Scientist: One tyrosine stands out on this target, a strand residue with the binder's second helix leaning against its ring. The protein is nicotinic acid mononucleotide adenyltransferase from Mesonia, possibly just one domain.

The target sequence is: MKNLILGTFLLAGITLFAQNTSPDFEQEDTLIRGTFYYEDGAVKQEGTYKDGKLHGQWVMYAPDGSKMAIAHYEKGKKVGLWFYYQDQGLTQINYTDNRVAEVSEWKDRNIVYSQSNN

The starting minibinder is: MTAEELFAEYVKVIDKIVEKLPKSKQKEAKRDMEIRAKFMIKETIKAGENPRESLEDYLDFMADFVAYQNQ

Modelled complex:
């Protein structure tokens, strides 16, 4: 009478995946998607590159998976709306070609600061 | 200037940014920033783009982000 040890393959497979947290770079149409990880495998930040330059939306995550920041790039330059999330607040920056056009801050869902640059 | 020489130049900039982080985060941040810098240099050169401009824009962002985290 024999019993096969069938579960051993599954356990070995699980341990291999749990140890690899190196960044990924995957071709995505004309862009390359980069994904960076915490040691436990949770996504730390992700976004795309065009021609080796930051491009499109980039998202940064806290270890618990909540968003810490949302950024936008075009040809490596900061553009559009950027959001920095805080415990009880939010900072919004509007960029034009790396230059701050406007900064707005909210605390407890009320604006507490707003400044526009020409 | 070779890709290796350009990377070596920017490692010094990366180290200055990283040292402003909490010590427990420095090793991981340095690894990620170096991997990203190598990738960006390789891809911008392959595309005929300027790797210096791309890296400086990225490193300026990282310097600002580290300063934000220290508030």
């Amino acid at each position: 009478m024999k019993n096969l040890i069938l579960g051993t393959f599954l356990l070995a497979g699980i341990t291999l995946f749990a140890q690899n947290t190196s960044p990924d770079f995957e071709q995505e149409d004309t862009l390359i998607r980069g994904t960076f990880y915490y040691e436990d495998g949770a996504v730390k930040q992700e976004g795309t590159y065009k021609d080796g330059k930051l491009h499109g939306q980039w998202v940064m995550y806290a270890p618990d998976g909540s968003k810490m920041a949302i950024a936008h790039y075009e040809k490596g330059k900061k553009v559009g709306l950027w959001f920095y999330y805080q415990d009880q607040g939010l900072t919004q920056i509007n960029y034009t070609d790396n230059r701050v056009a406007e900064v707005s801050e909210w605390k407890d869902r009320n604006i507490v600061y707003s400044q526009s640059n020409n | 200037m070779t890709a290796e020489e350009l990377f070596a130049e920017y490692v010094k900039v990366i180290d200055k940014i990283v040292e402003k982080l909490p010590k427990s985060k420095q090793k991981e941040a340095k690894r990620d920033m170096e991997i990203r810098a190598k990738f960006m240099i390789k891809e911008t050169i392959k595309a005929g783009e300027n790797p210096r401009e791309s890296l400086e824009d990225y490193l300026d962002f990282m310097a600002d982000f580290v300063a934000y985290q220290n508030q």

Colleague: That is the target's Tyr49. Binder helix 2 covers it and the target's Phe25, Ile32 and Phe36, while helix 3 runs across the target's Leu54, Met60, Trp82 and Tyr84. Every structure and outcome here is computed, not measured.

Scientist: Taking each mutant against the running best, what does Arg36Leu/Met40Trp/Asp57Gln do to the binder?

Colleague: It ranks far worse, with no reliable pose. Originally, Arg36 hydrogen-bonds to target Gln45, Met40 rests on target Tyr49, and Asp57 pairs with target Lys77. Lost polar contacts or tryptophan's bulk could be responsible, but the changes can't be separated.

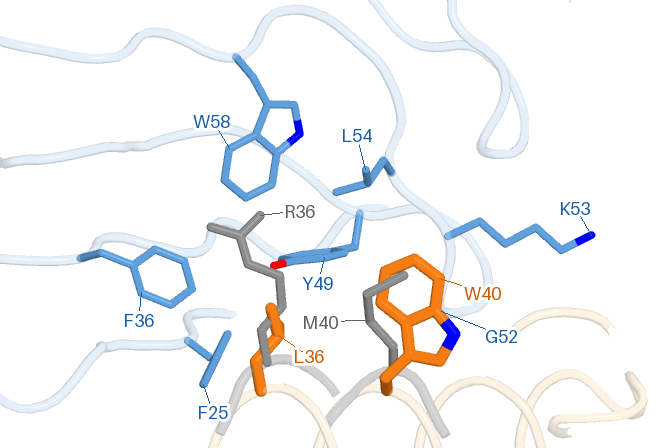
Arg36Leu and Met40Trp near target Phe36, Tyr49 and Trp58, with old side chains gray, new ones orange and target residues blue. Each close-up shows one of several predicted models, with close polar atoms joined by dashes; a bond that most other predictions lack is treated as absent in the text.

Scientist: What about Tyr68Phe, in helix 3?

Colleague: The ranking is about the same. Phenylalanine still touches target Gln86 but gives up the hydrogen bond to it and the packing on target Tyr84. The hydroxyl seems dispensable here, though the starting design remains the running best.

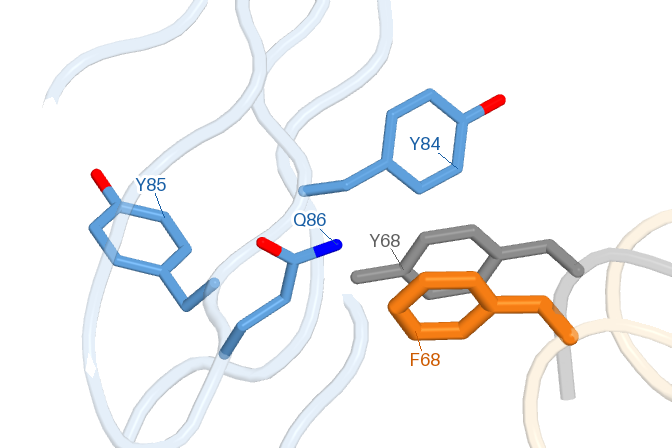
Tyr68Phe beside target Tyr84, Tyr85 and Gln86.

Scientist: And Glu28Asn/Arg36Val/Glu49Gly?

Colleague: The modelled interface holds level, so nothing carries forward. Salt bridges to target Lys44 and Lys53 go, and Val36 reaches only target Phe36. However, Asn28 and Gly49 also remove acids from beside target Glu39 and Asp51, so relieved repulsion may offset the losses.

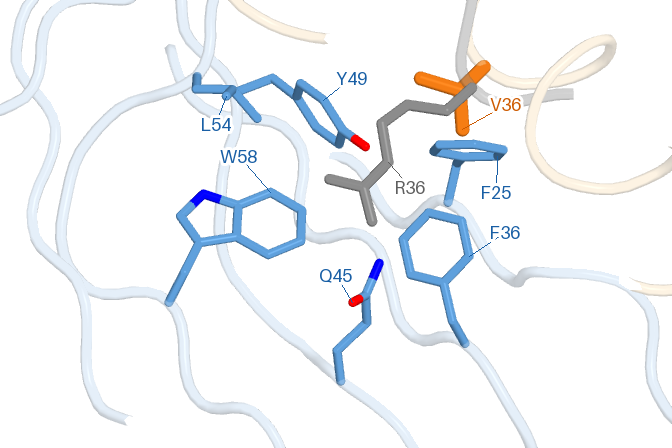
Arg36Val with target Phe36, Gln45, Tyr49 and Trp58.

Scientist: How does Met40Ile fare?

Colleague: It ranks worse. Both side chains sit against target Tyr49 from helix 2, and binder Phe61 even gains a contact with target Tyr73, so the contacts don't explain the drop.

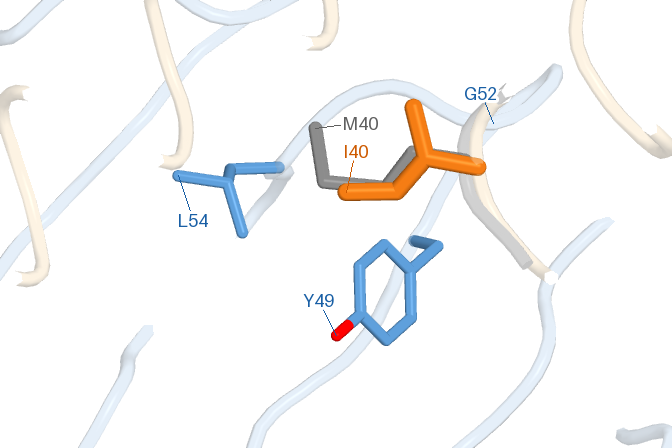
Met40Ile near target Tyr49, Gly52 and Leu54.

Scientist: What happens with Thr44Ser/Phe61Tyr/Asp64Glu?

Colleague: The modelled interface improves, making this the running best. Ser44 trades packing on target Gly52 for a hydrogen bond to the backbone of target Asp51. Tyr61 stays on target Trp82, adding contact with Lys78 and a hydrogen bond to Tyr84, while Glu64 loses aspartate's bridge to that lysine. Binder Arg36 also bonds to target Tyr49. The new hydrogen bonds may help, but no change is isolated.

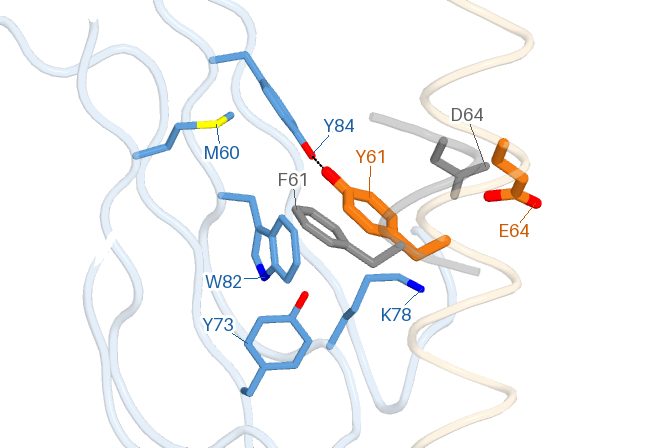
Phe61Tyr and Asp64Glu with target Lys78, Trp82 and Tyr84.

Scientist: Asp57Glu adds one methylene in helix 3. What follows?

Colleague: A far worse ranking. Glutamate keeps the salt bridge to target Lys77 and touches Gly76, but the hydrogen bond to target Asn98 disappears, as does binder Glu53's bridge to Lys77. The longer acid may unsettle this polar cluster.

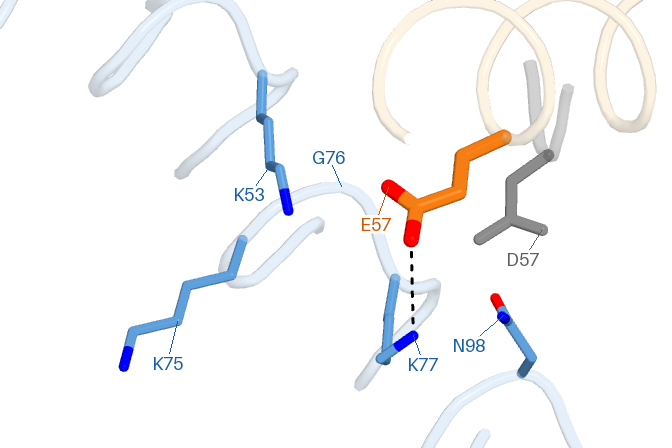
Asp57Glu beside target Gly76, Lys77 and Asn98.

Scientist: What of Asp32Val/Phe39His/Glu53Lys?

Colleague: The modelled interface deteriorates sharply, and the binder's placement becomes uncertain. Asp32 and Glu53 normally pair with target Lys44 and Lys77, while Phe39 nestles among target Phe25, Ile32 and Tyr49. Removing both acids and making that ring more polar offers several plausible causes.

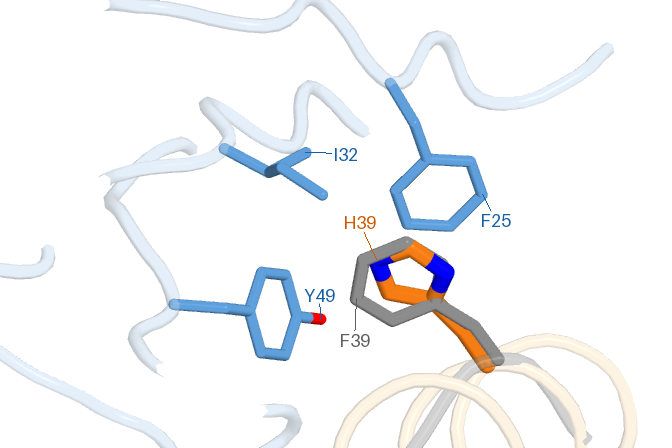
Phe39His, laid onto the earlier design's pose, with target Phe25, Ile32 and Tyr49.

Scientist: And Glu43Asp/Glu53Asn/Tyr61Met?

Colleague: That ranks far worse. Asp43 swaps target Ile32 for packing and a backbone hydrogen bond at Gly52. Neither Asn53 nor binder Asp57 holds target Lys77, and Met61 merely grazes target Tyr73, abandoning Trp82 and Tyr84. Losing both the ring and the charge pairs probably costs more than the new bonds return.

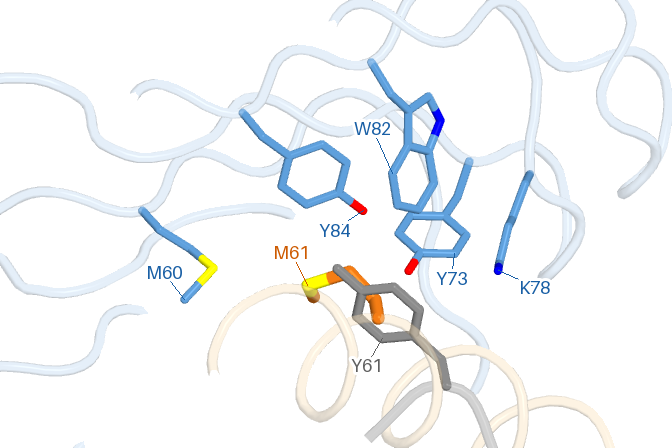
Tyr61Met with target Tyr73, Lys78, Trp82 and Tyr84.

Scientist: Where does Glu28Asp/Arg31Asn/Asp57Gly land?

Colleague: It ranks worse. Asp28 keeps the bridge to target Lys44, and Asn31 removes a positive charge near that lysine, which both look harmless. But Gly57 has no side chain for target Lys77 or Asn98, and glycine tends to destabilize helices, so I suspect that change.

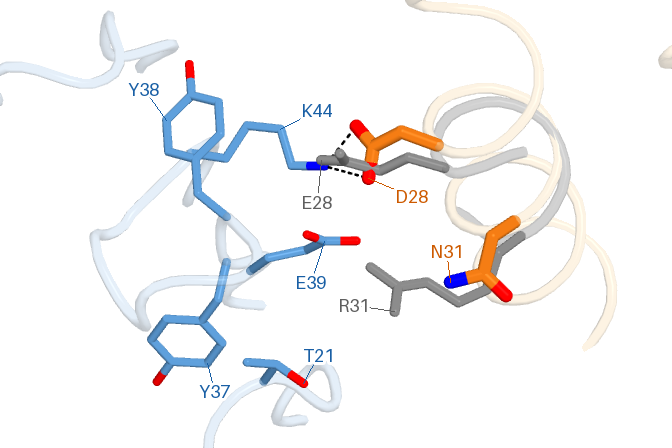
Glu28Asp and Arg31Asn near target Tyr37, Glu39 and Lys44.

Scientist: What does Arg36Lys/Ala47Ile/Glu53Lys give?

Colleague: A much worse ranking and no trustworthy pose. Lysine may not reproduce Arg36's hydrogen bonds to target Gln45 and Tyr49. Isoleucine adds bulk where Ala47 meets target Asp51, and Glu53Lys reverses a charge facing target Lys77. Any of these could matter.

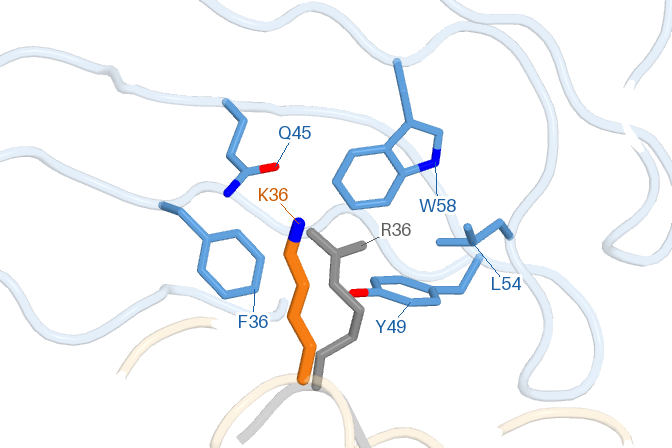
Arg36Lys with target Phe36, Gln45, Tyr49 and Trp58.

Scientist: How about Tyr10Met/Arg31Lys/Ser44Thr?

Colleague: The modelled interface deteriorates. Neither Met10, in helix 1, nor Lys31 holds a lasting target contact. Thr44 returns to packing on target Gly52 and loses serine's bond to the Asp51 backbone. That could contribute, as could effects within the binder's fold.

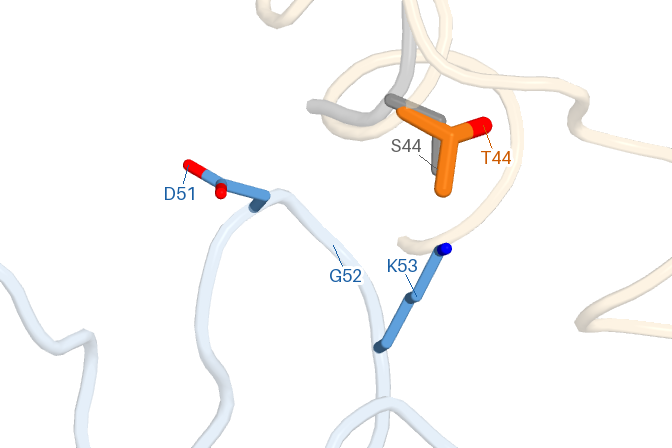
Ser44Thr beside target Asp51, Gly52 and Lys53.

Scientist: Arg36Glu reverses a charge. How does it compare?

Colleague: It ranks about level, so arginine stays. Glutamate loses target Trp58 and Gln45 but still lies against Phe36 and hydrogen-bonds to Tyr49, while binder Tyr61 shifts from target Trp82 toward Leu54 and Gly76. Position 36 apparently doesn't need a positive charge.

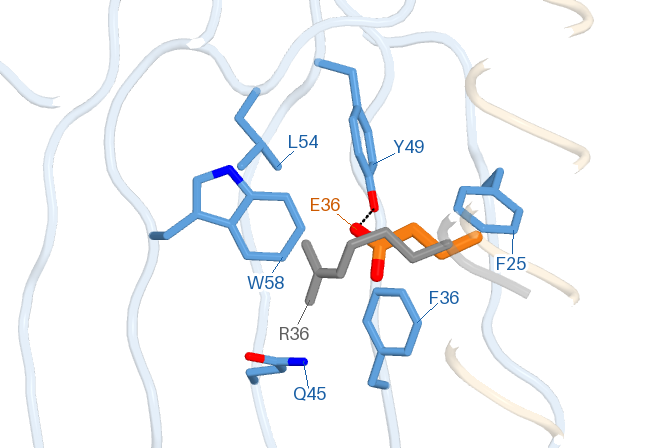
Arg36Glu with target Phe36, Gln45, Tyr49 and Trp58.

Scientist: And Arg36Ile/Ser54Ala/Leu55Ile?

Colleague: This mutant ranks far worse, without a dependable pose. Isoleucine cannot make Arg36's side-chain hydrogen bonds, and alanine trims Ser54 where it meets target Lys53. Leu55 has no stable target contact, so replacing it might affect the fold instead. The cause stays open.

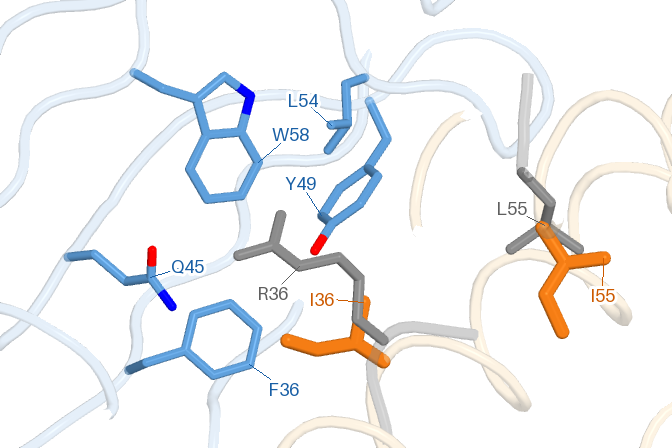
Arg36Ile and Leu55Ile, shown with target Phe36, Tyr49 and Leu54.

Scientist: What does Arg36Gln do?

Colleague: It ranks better and becomes the running best. Glutamine lets go of target Trp58 and Gln45 but retains the packing on Phe36 and Tyr49 and the Tyr49 hydrogen bond. Binder Met40 gains target Leu54, and Asp60 pairs with target Lys78, though Asp57 releases target Lys77. A neutral amide may suit this aromatic patch by bonding without burying a charge.

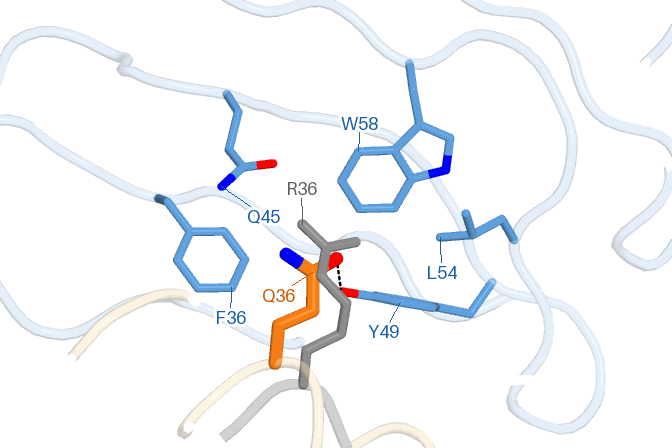
Arg36Gln with target Phe36, Gln45, Tyr49 and Trp58.

Scientist: What about Glu28Ile/Ala47Gly/Glu53Leu?

Colleague: The modelled interface deteriorates. Ile28 touches target Glu39 instead of pairing with Lys44. Leu53 loses the bridge that glutamate now makes to target Lys53, and Gly47 scarcely reaches target Asp51. Binder Asp60 also loses target Lys78, so weaker charge pairing is a reasonable suspect.

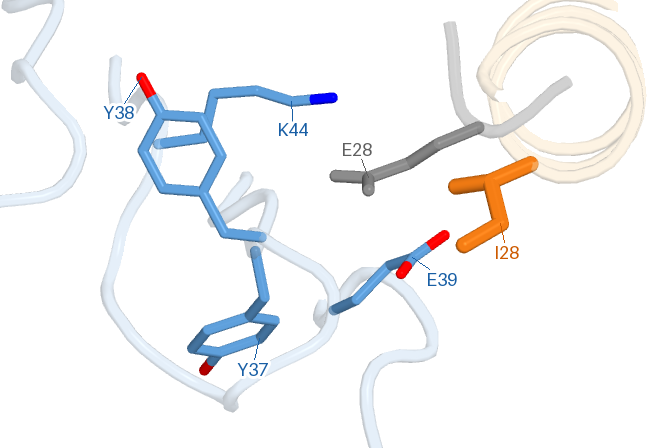
Glu28Ile near target Tyr37, Glu39 and Lys44.

Scientist: And Phe65Leu, in helix 3?

Colleague: Leucine ranks worse. Phenylalanine spans target Met60, Met68, Ala69 and Tyr84, whereas leucine reaches only Met60 and Tyr84. Binder Tyr61 and Met62 also come away from Met60. This hydrophobic surface seems to need the broader ring.

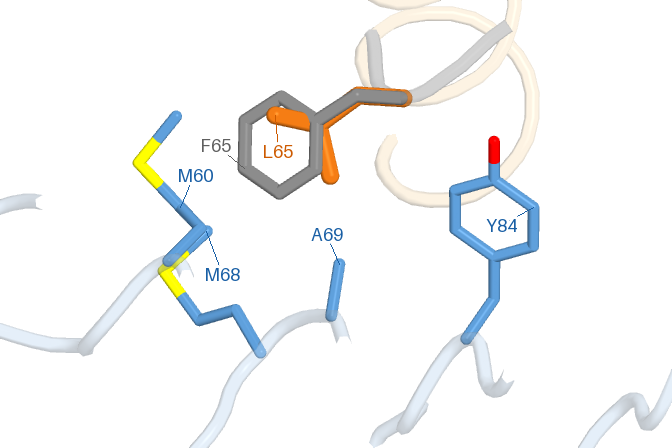
Phe65Leu with target Met60, Met68, Ala69 and Tyr84.

Scientist: How does Gln36Leu compare?

Colleague: It ranks far worse. Leucine still touches target Phe36 and Tyr49 but cannot hydrogen-bond to the tyrosine. Binder Ile35 loses target Phe25, and helix 3 sheds contacts too. Arginine, glutamate and glutamine can all make that bond, which suggests it helps seat the binder. Valine is tolerated earlier alongside other changes, though, so it isn't an absolute requirement.

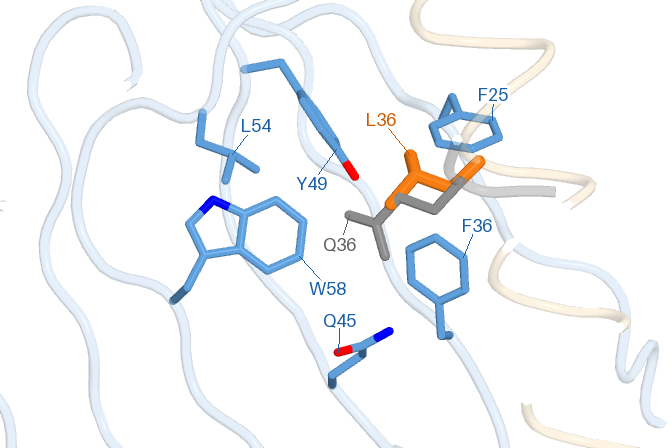
Gln36Leu with target Phe25, Phe36 and Tyr49.

Scientist: What happens with Met40Ile/Asp57Gln/Tyr61Phe?

Colleague: The modelled interface improves, and this becomes the running best. Where Asp57 only skims the target, Gln57 lies against its Lys53, Leu54 and Tyr73 and hydrogen-bonds to the Leu54 and Gly76 backbones. Phe61 adds target Leu54 to its contacts with Met60, Ala71 and Trp82. Ile40 keeps target Tyr49 but loses Leu54, and Gln36 gains a bond to target Gln45.

Scientist: Which change deserves the credit?

Colleague: None is isolated. Gln57 is a plausible contributor, since its amide can donate hydrogen bonds that the acids cannot. Yet Asp57Gln and Met40Ile each appear in earlier mutants that rank worse, so context seems to matter.

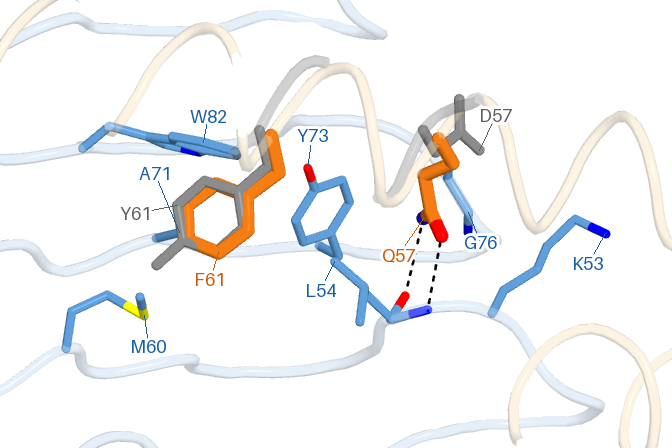
Tyr61Phe and Asp57Gln with target Leu54, Met60, Tyr73, Gly76 and Trp82.

Scientist: And Asp32Glu/Ser44Glu/Gln69Trp?

Colleague: The ranking is far worse. Glu32 keeps target Phe36 and Lys44 and bonds to Gln45, which binder Gln36 releases. Glu44, unlike the loosely touching serine, pairs with target Lys53, while binder Ser54 loses its bond there. Trp69 rests on target Met68 as glutamine does. The new contacts may simply displace existing ones, but that hardly explains so large a drop.

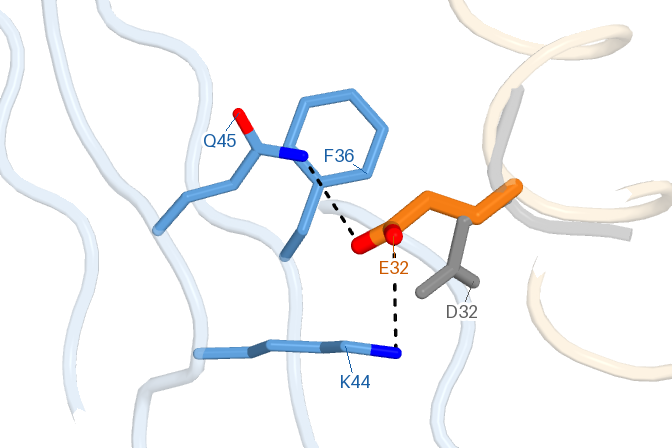
Asp32Glu beside target Phe36, Lys44 and Gln45.

Scientist: Which design is best overall?

Colleague: The one carrying Arg36Gln/Met40Ile/Thr44Ser/Asp57Gln/Asp64Glu, with position 61 back to phenylalanine. It ranks far better than the start, and its predicted interface is confident.

Its sequence is: MTAEELFAEYVKVIDKIVEKLPKSKQKEAKRDMEIQAKFIIKESIKAGENPRESLEQYLDFMAEFVAYQNQ

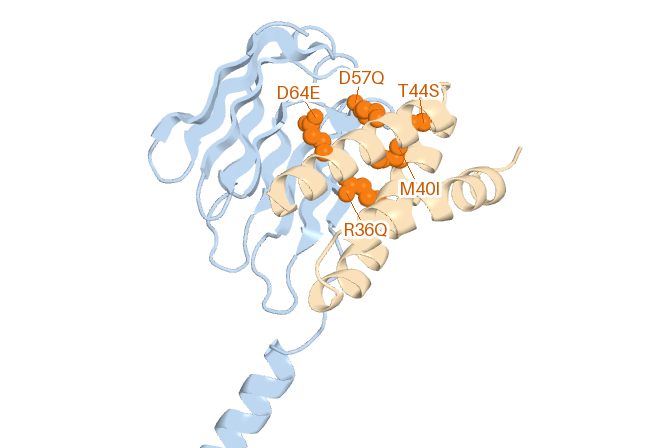
The final complex, with the target pale blue, the binder pale orange and side chains that differ from the start as orange spheres.

Scientist: So what does this target want from a binder?

Colleague: The predictions favor hydrophobic cover with well-placed neutral amides. On helix 2, that means Gln36 bonding to target Tyr49 and Gln45, with Ile35, Phe39 and Ile40 covering the patch formed by target Phe25, Ile32 and Tyr49. On helix 3, they favor aromatic rings at 61 and 65 over the surface around target Met60, and Gln57 reaching the target backbone. Position 68 accepts tyrosine or phenylalanine. Around the edges, the best design keeps a small serine at 44, pairs Glu28 and Asp32 with target Lys44, and pairs Asp60 and Glu64 with target Lys78.

Scientist: And what should be avoided?

Colleague: Single changes argue against leucine at 36 or 65 and glutamate at 57, while isoleucine at 40 ranks worse unaccompanied. Lysine at 53 and losing the ring at 39 or 61 also look unfavorable in the predictions, although that evidence comes only from combined changes.